The target is a bacterial diadenosine hexaphosphate hydrolase, or possibly one domain of it, and the binder is a helical miniprotein of 66 residues.

Target sequence: MRYELAATTFVFNGDRFAIHFHEKVKKWLPPGGHVEQNELPHEAAIREVLEELGVKPRLLFNSSPDYGIETVPLPVAILVENIDGEHCHTDMIYAAVSDSETIIEPFSWVTIEEAELMGAPKDVVVLAKECLEIVRKAGSRQQPSSHPHKSL

Starting binder sequence: NEERRRLLDLLRLMQEELASVAPHNGFSAEDVEDIFQTMEEMAAQGATQRELQRYLIRRVREIAQQ

Computed backbone of the complex, before any changes:
Amino acid sequence: MRYELAATTFVFNGDRFAIHFHEKVKKWLPPGGHVEQNELPHEAAIREVLEELGVKPRLLFNSSPDYGIETVPLPVAILVENIDGEHCHTDMIYAAVSDSETIIEPFSWVTIEEAELMGAPKDVVVLAKECLEIVRKAGSRQQPSSHPHKSL
Amino acid sequence: NEERRRLLDLLRLMQEELASVAPHNGFSAEDVEDIFQTMEEMAAQGATQRELQRYLIRRVREIAQQ
Repeated sequence: MRYELAATTFVFNGDRFAIHFHEKVKKWLPPGGHVEQNELPHEAAIREVLEELGVKPRLLFNSSPDYGIETVPLPVAILVENIDGEHCHTDMIYAAVSDSETIIEPFSWVTIEEAELMGAPKDVVVLAKECLEIVRKAGSRQQPSSHPHKSL
Repeated sequence: NEERRRLLDLLRLMQEELASVAPHNGFSAEDVEDIFQTMEEMAAQGATQRELQRYLIRRVREIAQQ
């Protein structure tokens, strides 16, 4: 069994997030891809969103205490996804926002209800709901400086 | 050509996904067939995958809200 790190990002613009029908996985999925050598998972998340959607996302994450060493944005969840019988992804899940409606083929902005109606996987629907709650909490606090509690 | 063949195969996979959730979501088999017949016609006329996805999204929303 080969395990590879992946990052997947639920990028929200309002109540809609970016999704496409992924040809190889054969499922409705948000943007994502593997973490490259010498790349941190949150860096992969940002890179994949920029490449696939054409926007720079603002990741949302809980701040960490000062451990005396550099910390990174925490994922919302970590999943193990079996791609085929010999290959698994350890998938780091991030929540993000974009103020731009710019989007690149083949992605579309959808509500969570629309994604569910189209047959998006249960984990995508559940995670989208969790990420939207995070997005809404960040918006209801009204940003004082243009970043979440901790800058990227 | 190869790109057209891949797109048509993709539509078949998308149709299978919609059909699998259709009974739970209140879609008839006729709804699913009508949607994908239209999408195949759109693809034959040069529609992109995003245009096809946008059509699918609109149709499922319309049917669910009827």

The site on the target spans strands bearing Phe21, Trp28 and Ser108, a loop from Ile103 to Phe107, and a helix bearing Glu114, Leu117 and Met118. The binder meets it mainly through its first and third helices. All structures and binding effects described here are computed rather than measured. Each design makes replacements in the parent sequence, meaning the best binder up to that point, and is compared with it.

## Design 1: positions 53 and 56

With asparagine in place of Gln53 and arginine in place of Leu56, the predicted outcome is a large loss. In the parent's third helix, both residues lie against target Trp28, with Gln53 also hydrogen-bonding to the backbone of target Pro106 and Leu56 touching target Met118. The new design has no reliable bound structure. Shortened reach at 53 or a charge in a nonpolar patch at 56 could be responsible.

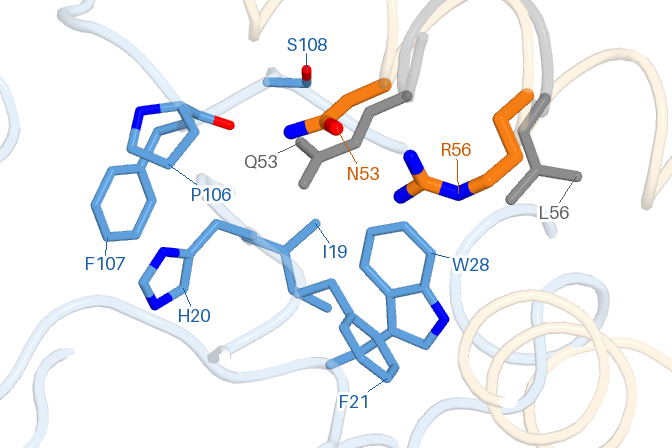
Asparagine in place of Gln53 and arginine in place of Leu56, overlaid on the parent's pose near target Trp28 and Pro106, with old side chains gray, new ones orange and target residues blue. Dashes in these pictures mark polar contacts in a single prediction; a bond that most other predictions lack is treated as absent in the text.

## Design 2: positions 18 and 38

As a result of valine in place of Leu18 and serine in place of Thr38, predicted affinity decreases. Leu18, in the first helix, only grazes target Leu117 and Met118, and Thr38, in the second, has no persistent target contact. No dependable complex emerges, and these sparse contacts do not explain why.

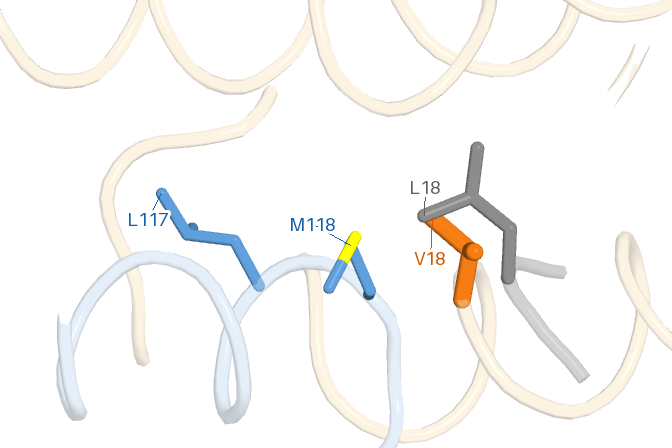
Valine in place of Leu18, beside target Leu117 and Met118.

## Design 3: positions 13 and 19

Glycine in place of Leu13 and arginine in place of Ala19, both in the first helix, give a large predicted gain. Leu13 rests on target Phe21 and Lys26, whereas glycine only brushes Phe21. Neither residue at 19 makes lasting contact. Binder Asp9 gains a salt bridge to target Lys26, and binder Arg6 settles against target Glu23. Removing the leucine may make room for these interactions, although neither replacement is tested alone. Both enter the parent sequence.

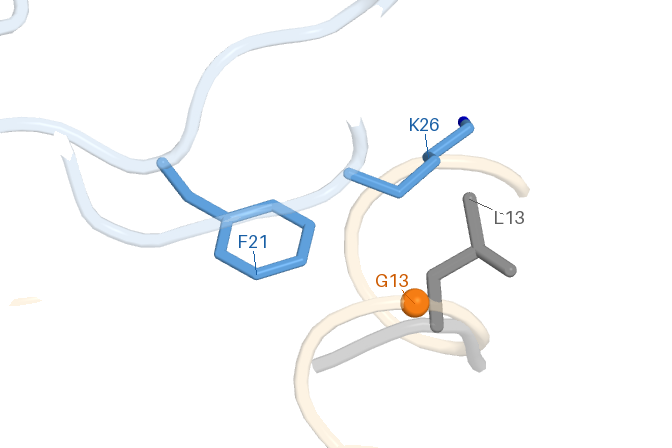
Glycine in place of Leu13, beside target Phe21 and Lys26.

## Design 4: position 10

Relative to the parent sequence, isoleucine in place of Leu10 strengthens the modelled association. This first-helix leucine touches target Phe21 and Glu23, while isoleucine retains only Glu23. The branched shape may fit better, but the contacts do not account for the improvement. Ile10 is carried forward.

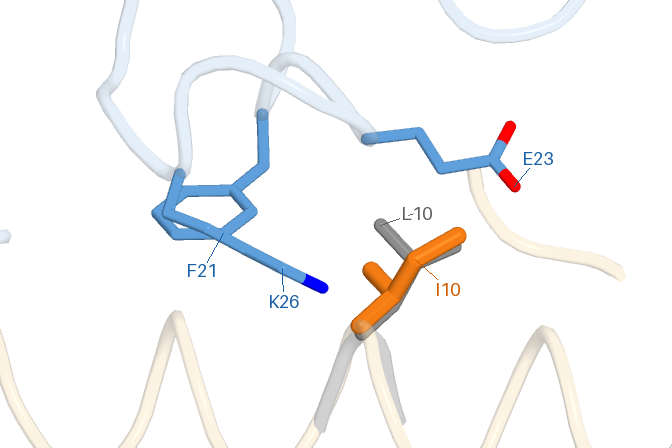
Isoleucine in place of Leu10, near target Phe21, Glu23 and Lys26.

## Design 5: position 60

The expected effect of leucine in place of Val60 is strongly unfavorable for binding. From the third helix, valine touches target Leu117, and leucine reaches target Met118 as well. Binder Leu56 loses its own contact with Met118, while binder Asn25 gains a hydrogen bond to the backbone of target Glu116. The larger side chain appears to disturb a close fit among neighbors.

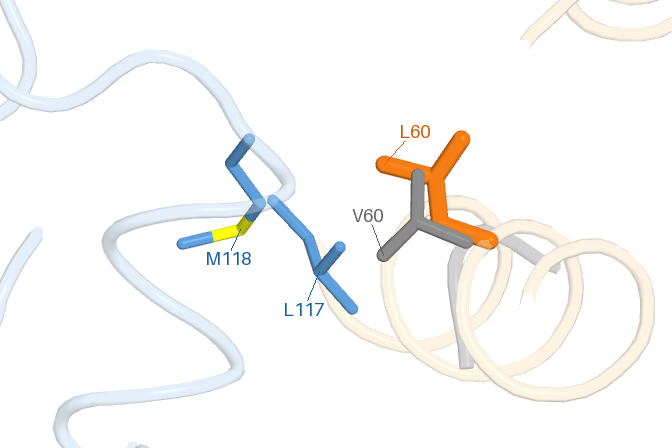
Leucine in place of Val60, beside target Leu117 and Met118.

## Design 6: position 17

For glutamine in place of Glu17, the predicted binding outcome is a loss. This first-helix position keeps its contact with target Phe21 and adds target Gly119, but the neutral amide cannot maintain the salt bridge to target Lys27. Hydrogen bonds from binder Asn25 to the backbone of target Leu117 and from binder Gln53 to target Ser108 also disappear, so charge may be only part of the cause.

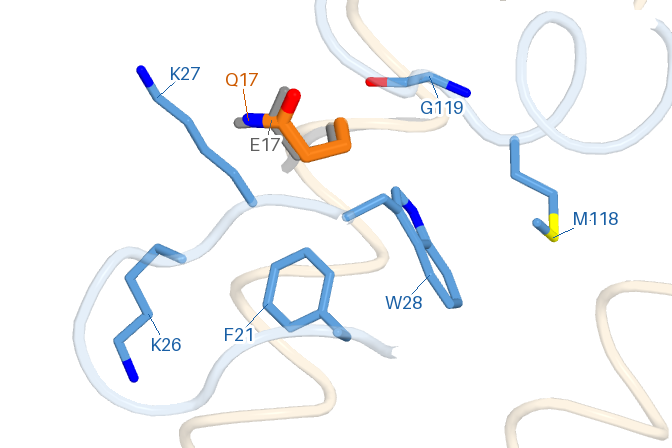
Glutamine in place of Glu17, near target Phe21, Lys27 and Gly119.

## Design 7: position 50

With lysine in place of Arg50, predicted affinity holds about level. Both residues, early in the third helix, lie along target Glu105 and Pro106 and hydrogen-bond to the backbone of target Ile103. The bond from their own backbone to Glu105 also persists. Only the salt bridge to Glu105 is lost, suggesting that it adds little. The parent keeps Arg50.

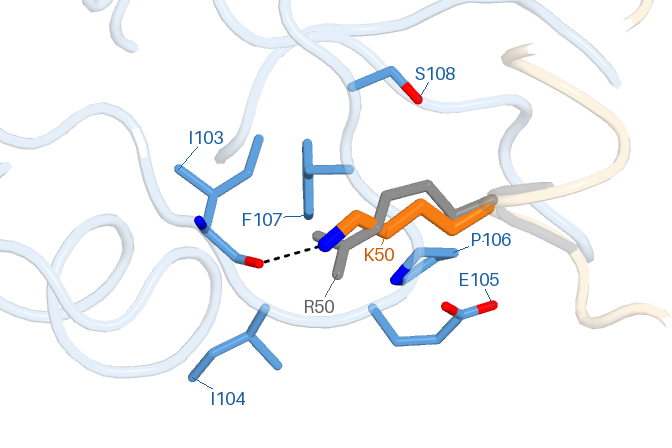
Lysine in place of Arg50, along the target loop containing Ile103, Glu105 and Pro106.

## Design 8: positions 54 and 61

Aspartate in place of Arg54 and lysine in place of Arg61, both in the third helix, yield a predicted gain. Arg54 scarcely reaches target Ser108, whereas aspartate hydrogen-bonds to it. Lys61 preserves the salt bridge to target Glu114, though it sits near the like charge of target Arg16. Binder Ile10 picks up target Phe21, and binder Gln49 loses a backbone hydrogen bond to target Glu105. The new bond to Ser108 plausibly helps, but the two effects cannot be separated. Both replacements join the parent sequence.

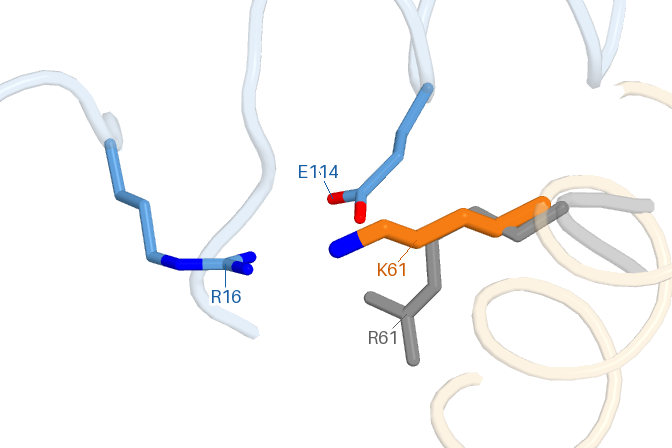
Lysine in place of Arg61, near target Arg16 and Glu114.

## Design 9: position 53

Compared with the parent sequence, methionine in place of Gln53 weakens the predicted association. Glutamine lies on target Trp28 and hydrogen-bonds to target Ser108 and the backbones of target Phe21 and Pro106. Methionine touches Trp28, Ser108 and target Met118 but makes none of these bonds, and several other binder contacts lapse. Nonpolar contact seems a poor substitute for an amide able to satisfy these polar groups.

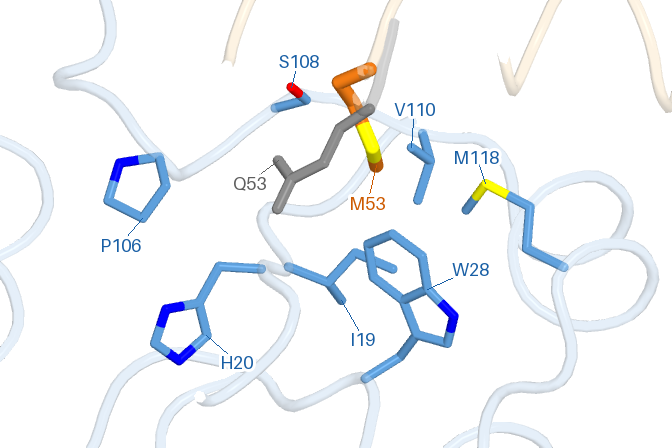
Methionine in place of Gln53, among target Trp28, Pro106, Ser108 and Met118.

## Design 10: position 50

The computed effect of glutamine in place of Arg50 is roughly neutral. Glutamine stays against target Glu105 and Pro106, with hydrogen bonds to Glu105 and the backbone of target Phe107. It gives up the bond to target Ile103 and the packing against Phe107, and binder Lys61 loses its salt bridge. Positive charge at 50 thus appears dispensable. Arg50 remains in the parent.

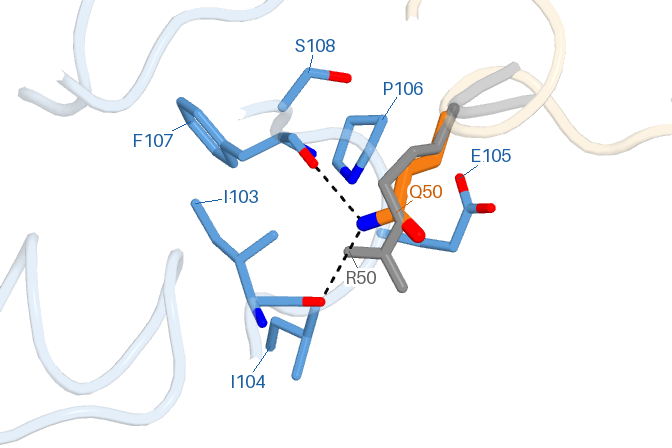
Glutamine in place of Arg50, near target Ile103, Glu105, Pro106 and Phe107.

## Design 11: positions 10 and 48

For glycine in place of Ile10 and tyrosine in place of Thr48, the modelled outcome is a loss. Glycine leaves target Phe21 and Glu23 almost untouched. In the loop before the third helix, tyrosine still meets target Glu105 but lacks threonine's hydrogen bond. The salt bridges of binder Arg6 and Asp9 vanish too, suggesting a loosened first helix, although either replacement could contribute.

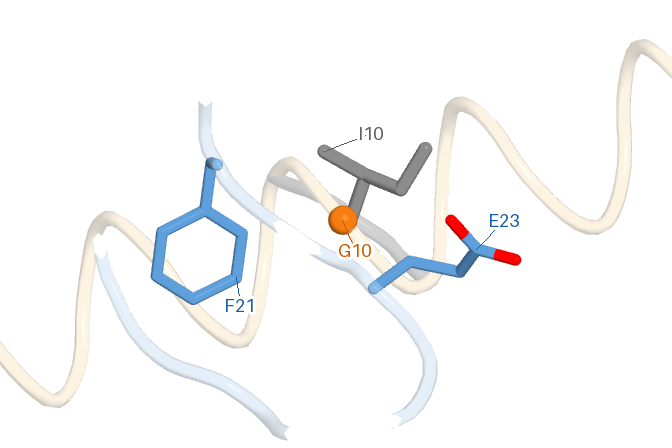
Glycine in place of Ile10, beside target Phe21 and Glu23.

## Design 12: positions 6 and 21

As a result of threonine in place of Arg6 and tyrosine in place of Val21, expected affinity falls. Threonine still touches target Glu23 but cannot form arginine's salt bridge, and binder Asp9 parts from target Lys26. Farther along the first helix, tyrosine meets only target Gly119, as valine does. The missing charge pairs are a plausible cause, though the added bulk may also matter.

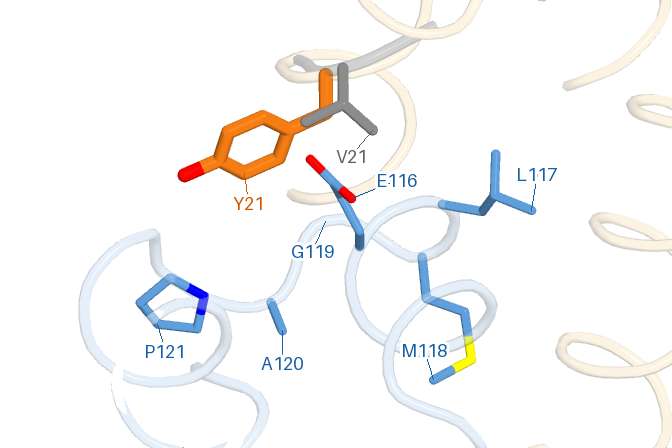
Tyrosine in place of Val21, near target Leu117, Met118 and Gly119.

## Design 13: positions 54 and 56

Glutamate in place of Asp54 and proline in place of Leu56 produce a large predicted loss. Glutamate retains the hydrogen bond to target Ser108, while proline keeps target Met118 but loses target Trp28. Binder Gln53 and Ile57 also let go of target Ser108 and Val110, respectively. Proline lacks the backbone NH that a helix needs, so distortion of the third helix is a likely, though unisolated, explanation.

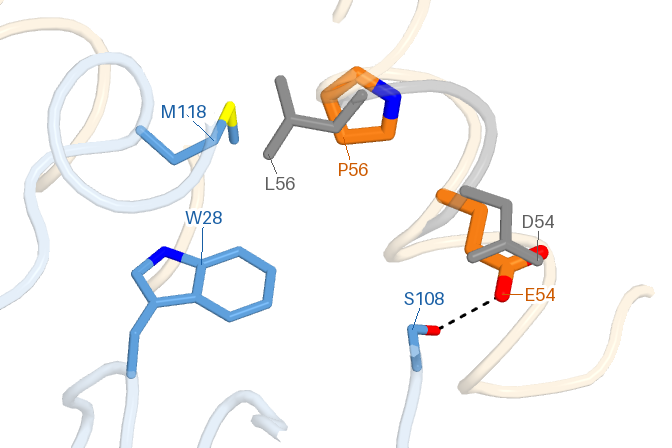
Proline in place of Leu56 and glutamate in place of Asp54, near target Trp28, Ser108 and Met118.

## Design 14: positions 49 and 61

Relative to the parent sequence, tryptophan in place of Gln49 and arginine in place of Lys61 weaken the computed association. At the start of the third helix, Gln49 touches target Pro106 and hydrogen-bonds to the backbone of target Phe21. Tryptophan trades both for contact with target Glu105, and binder Thr48 and Arg50 lose hydrogen bonds to the same loop. Arg61 keeps the salt bridge to target Glu114, which makes tryptophan the likelier cause.

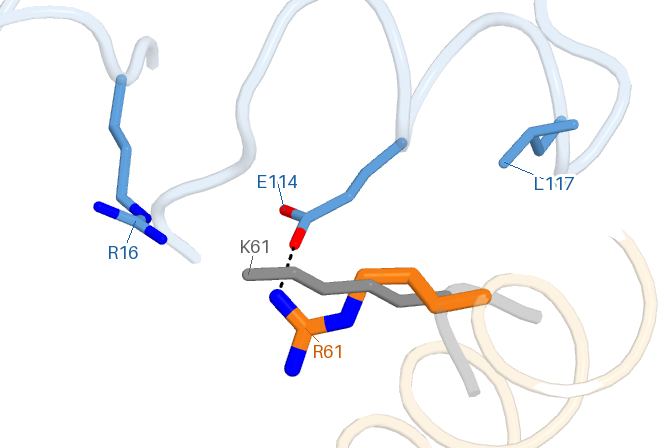
Arginine in place of Lys61, near target Arg16, Glu114 and Leu117.

## Design 15: position 50

The predicted effect of isoleucine in place of Arg50 is unfavorable. Of arginine's contacts along the target loop, only that with Pro106 survives, and binder Thr48 loses its hydrogen bond to target Glu105. Since lysine and glutamine are tolerated, the loop seems to need a long, flexible side chain with a polar tip.

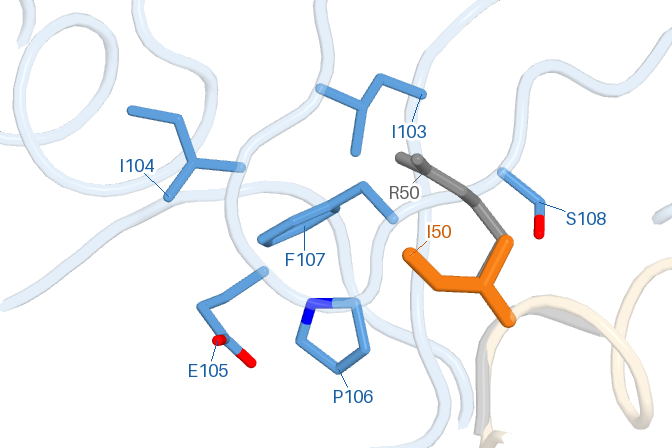
Isoleucine in place of Arg50, beside target Glu105, Pro106 and Phe107.

## Design 16: positions 54 and 60

With serine in place of Asp54 and methionine in place of Val60, the predicted outcome is a large loss. Serine drops the hydrogen bond to target Ser108. Valine in the current parent touches both target Leu117 and Met118, whereas methionine only skims Leu117, and contacts from binder Ile10, Asn25 and Ile57 lapse. The result echoes leucine at 60, although serine may share responsibility.

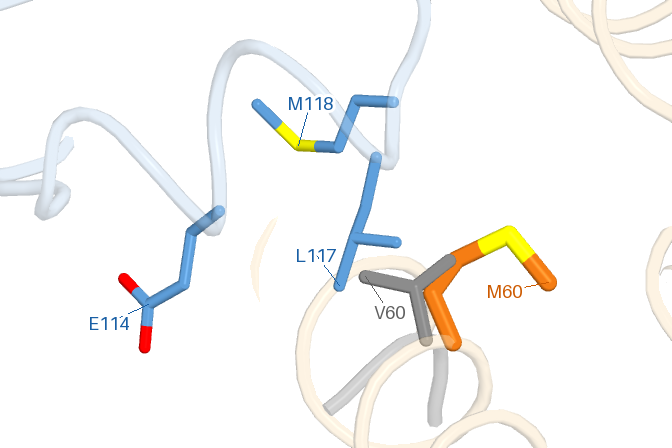
Methionine in place of Val60, near target Glu114, Leu117 and Met118.

## Design 17: positions 10 and 60

As a result of phenylalanine in place of Ile10 and alanine in place of Val60, modelled affinity drops sharply. Phenylalanine retains target Phe21 and Glu23, while alanine keeps target Leu117 but no longer reaches target Met118. The contact changes are modest for so large an effect. Position 60 may tolerate shrinking as poorly as enlargement, but a poor fit of the ring at 10 is also possible.

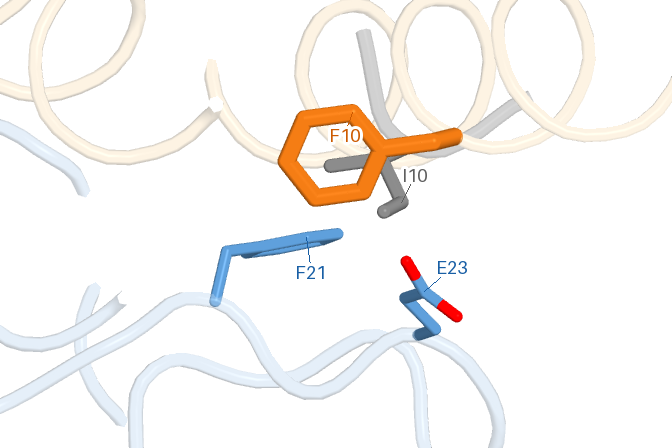
Phenylalanine in place of Ile10, beside target Phe21 and Glu23.

## Design 18: positions 25 and 49

Tyrosine in place of Asn25 and phenylalanine in place of Gln49 bring a large predicted loss. At the end of the first helix, tyrosine exchanges a hydrogen bond to the backbone of target Leu117 for one to target Glu116. Phenylalanine lies on target Glu105 and Pro106 but cannot bond to the backbone of target Phe21. Binder Ile10, Phe27 and Arg50 each lose a contact, suggesting that one or both rings displace their neighbors.

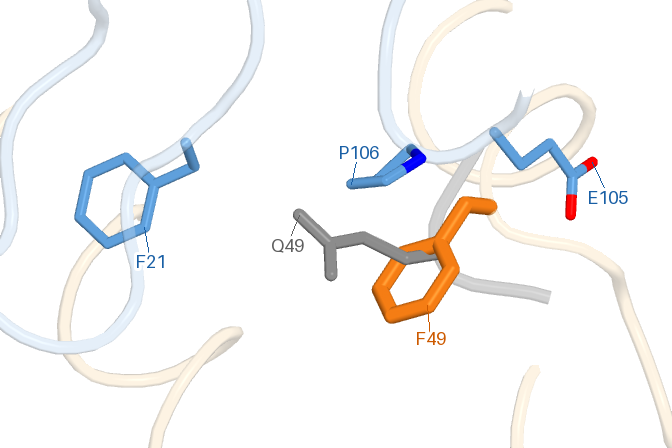
Phenylalanine in place of Gln49, near target Phe21, Glu105 and Pro106.

## Overall result and interface preferences

The best binder is design 8, which carries Ile10, Gly13, Arg19, Asp54 and Lys61. It is predicted to bind far better than the starting sequence, and its interface is modelled with confidence.

Final binder sequence: NEERRRLLDILRGMQEELRSVAPHNGFSAEDVEDIFQTMEEMAAQGATQRELQDYLIRRVKEIAQQ

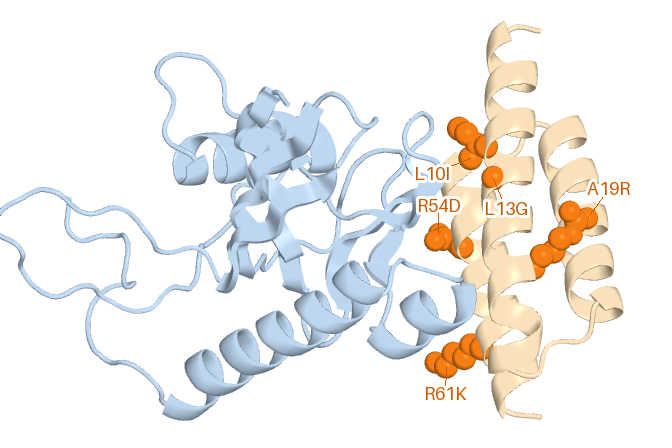
The final complex, with the target pale blue, the binder pale orange and side chains that differ from the start as orange spheres.

The predictions favor closely fitted aliphatic side chains over target Trp28, Leu117 and Met118. Binder Leu56, Ile57 and Val60 cover this patch, alongside Met14, Phe27 and Ala64. Valine is preferred at 60, where every alternative tried accompanies a large predicted loss, though only leucine is tested alone.

Around target Phe21, Glu105, Pro106 and Ser108, the models favor hydrogen-bonding side chains: glutamine at binder 53, and arginine, lysine or glutamine at 50. Paired replacements offer weaker support for binder Thr48, Gln49 and Asp54, and for Asn25 at target Leu117.

Along the binder's first helix, the predictions favor isoleucine at 10, glutamate at 17, and glycine at 13 together with arginine at 19. Binder Arg6, Asp9 and Lys61 supply complementary charges for target Glu23, Lys26 and Glu114, respectively. The calculations argue against nonpolar residues at 50 and 53 and, on evidence from paired replacements, against aromatic rings at 49 and charge or proline at 56.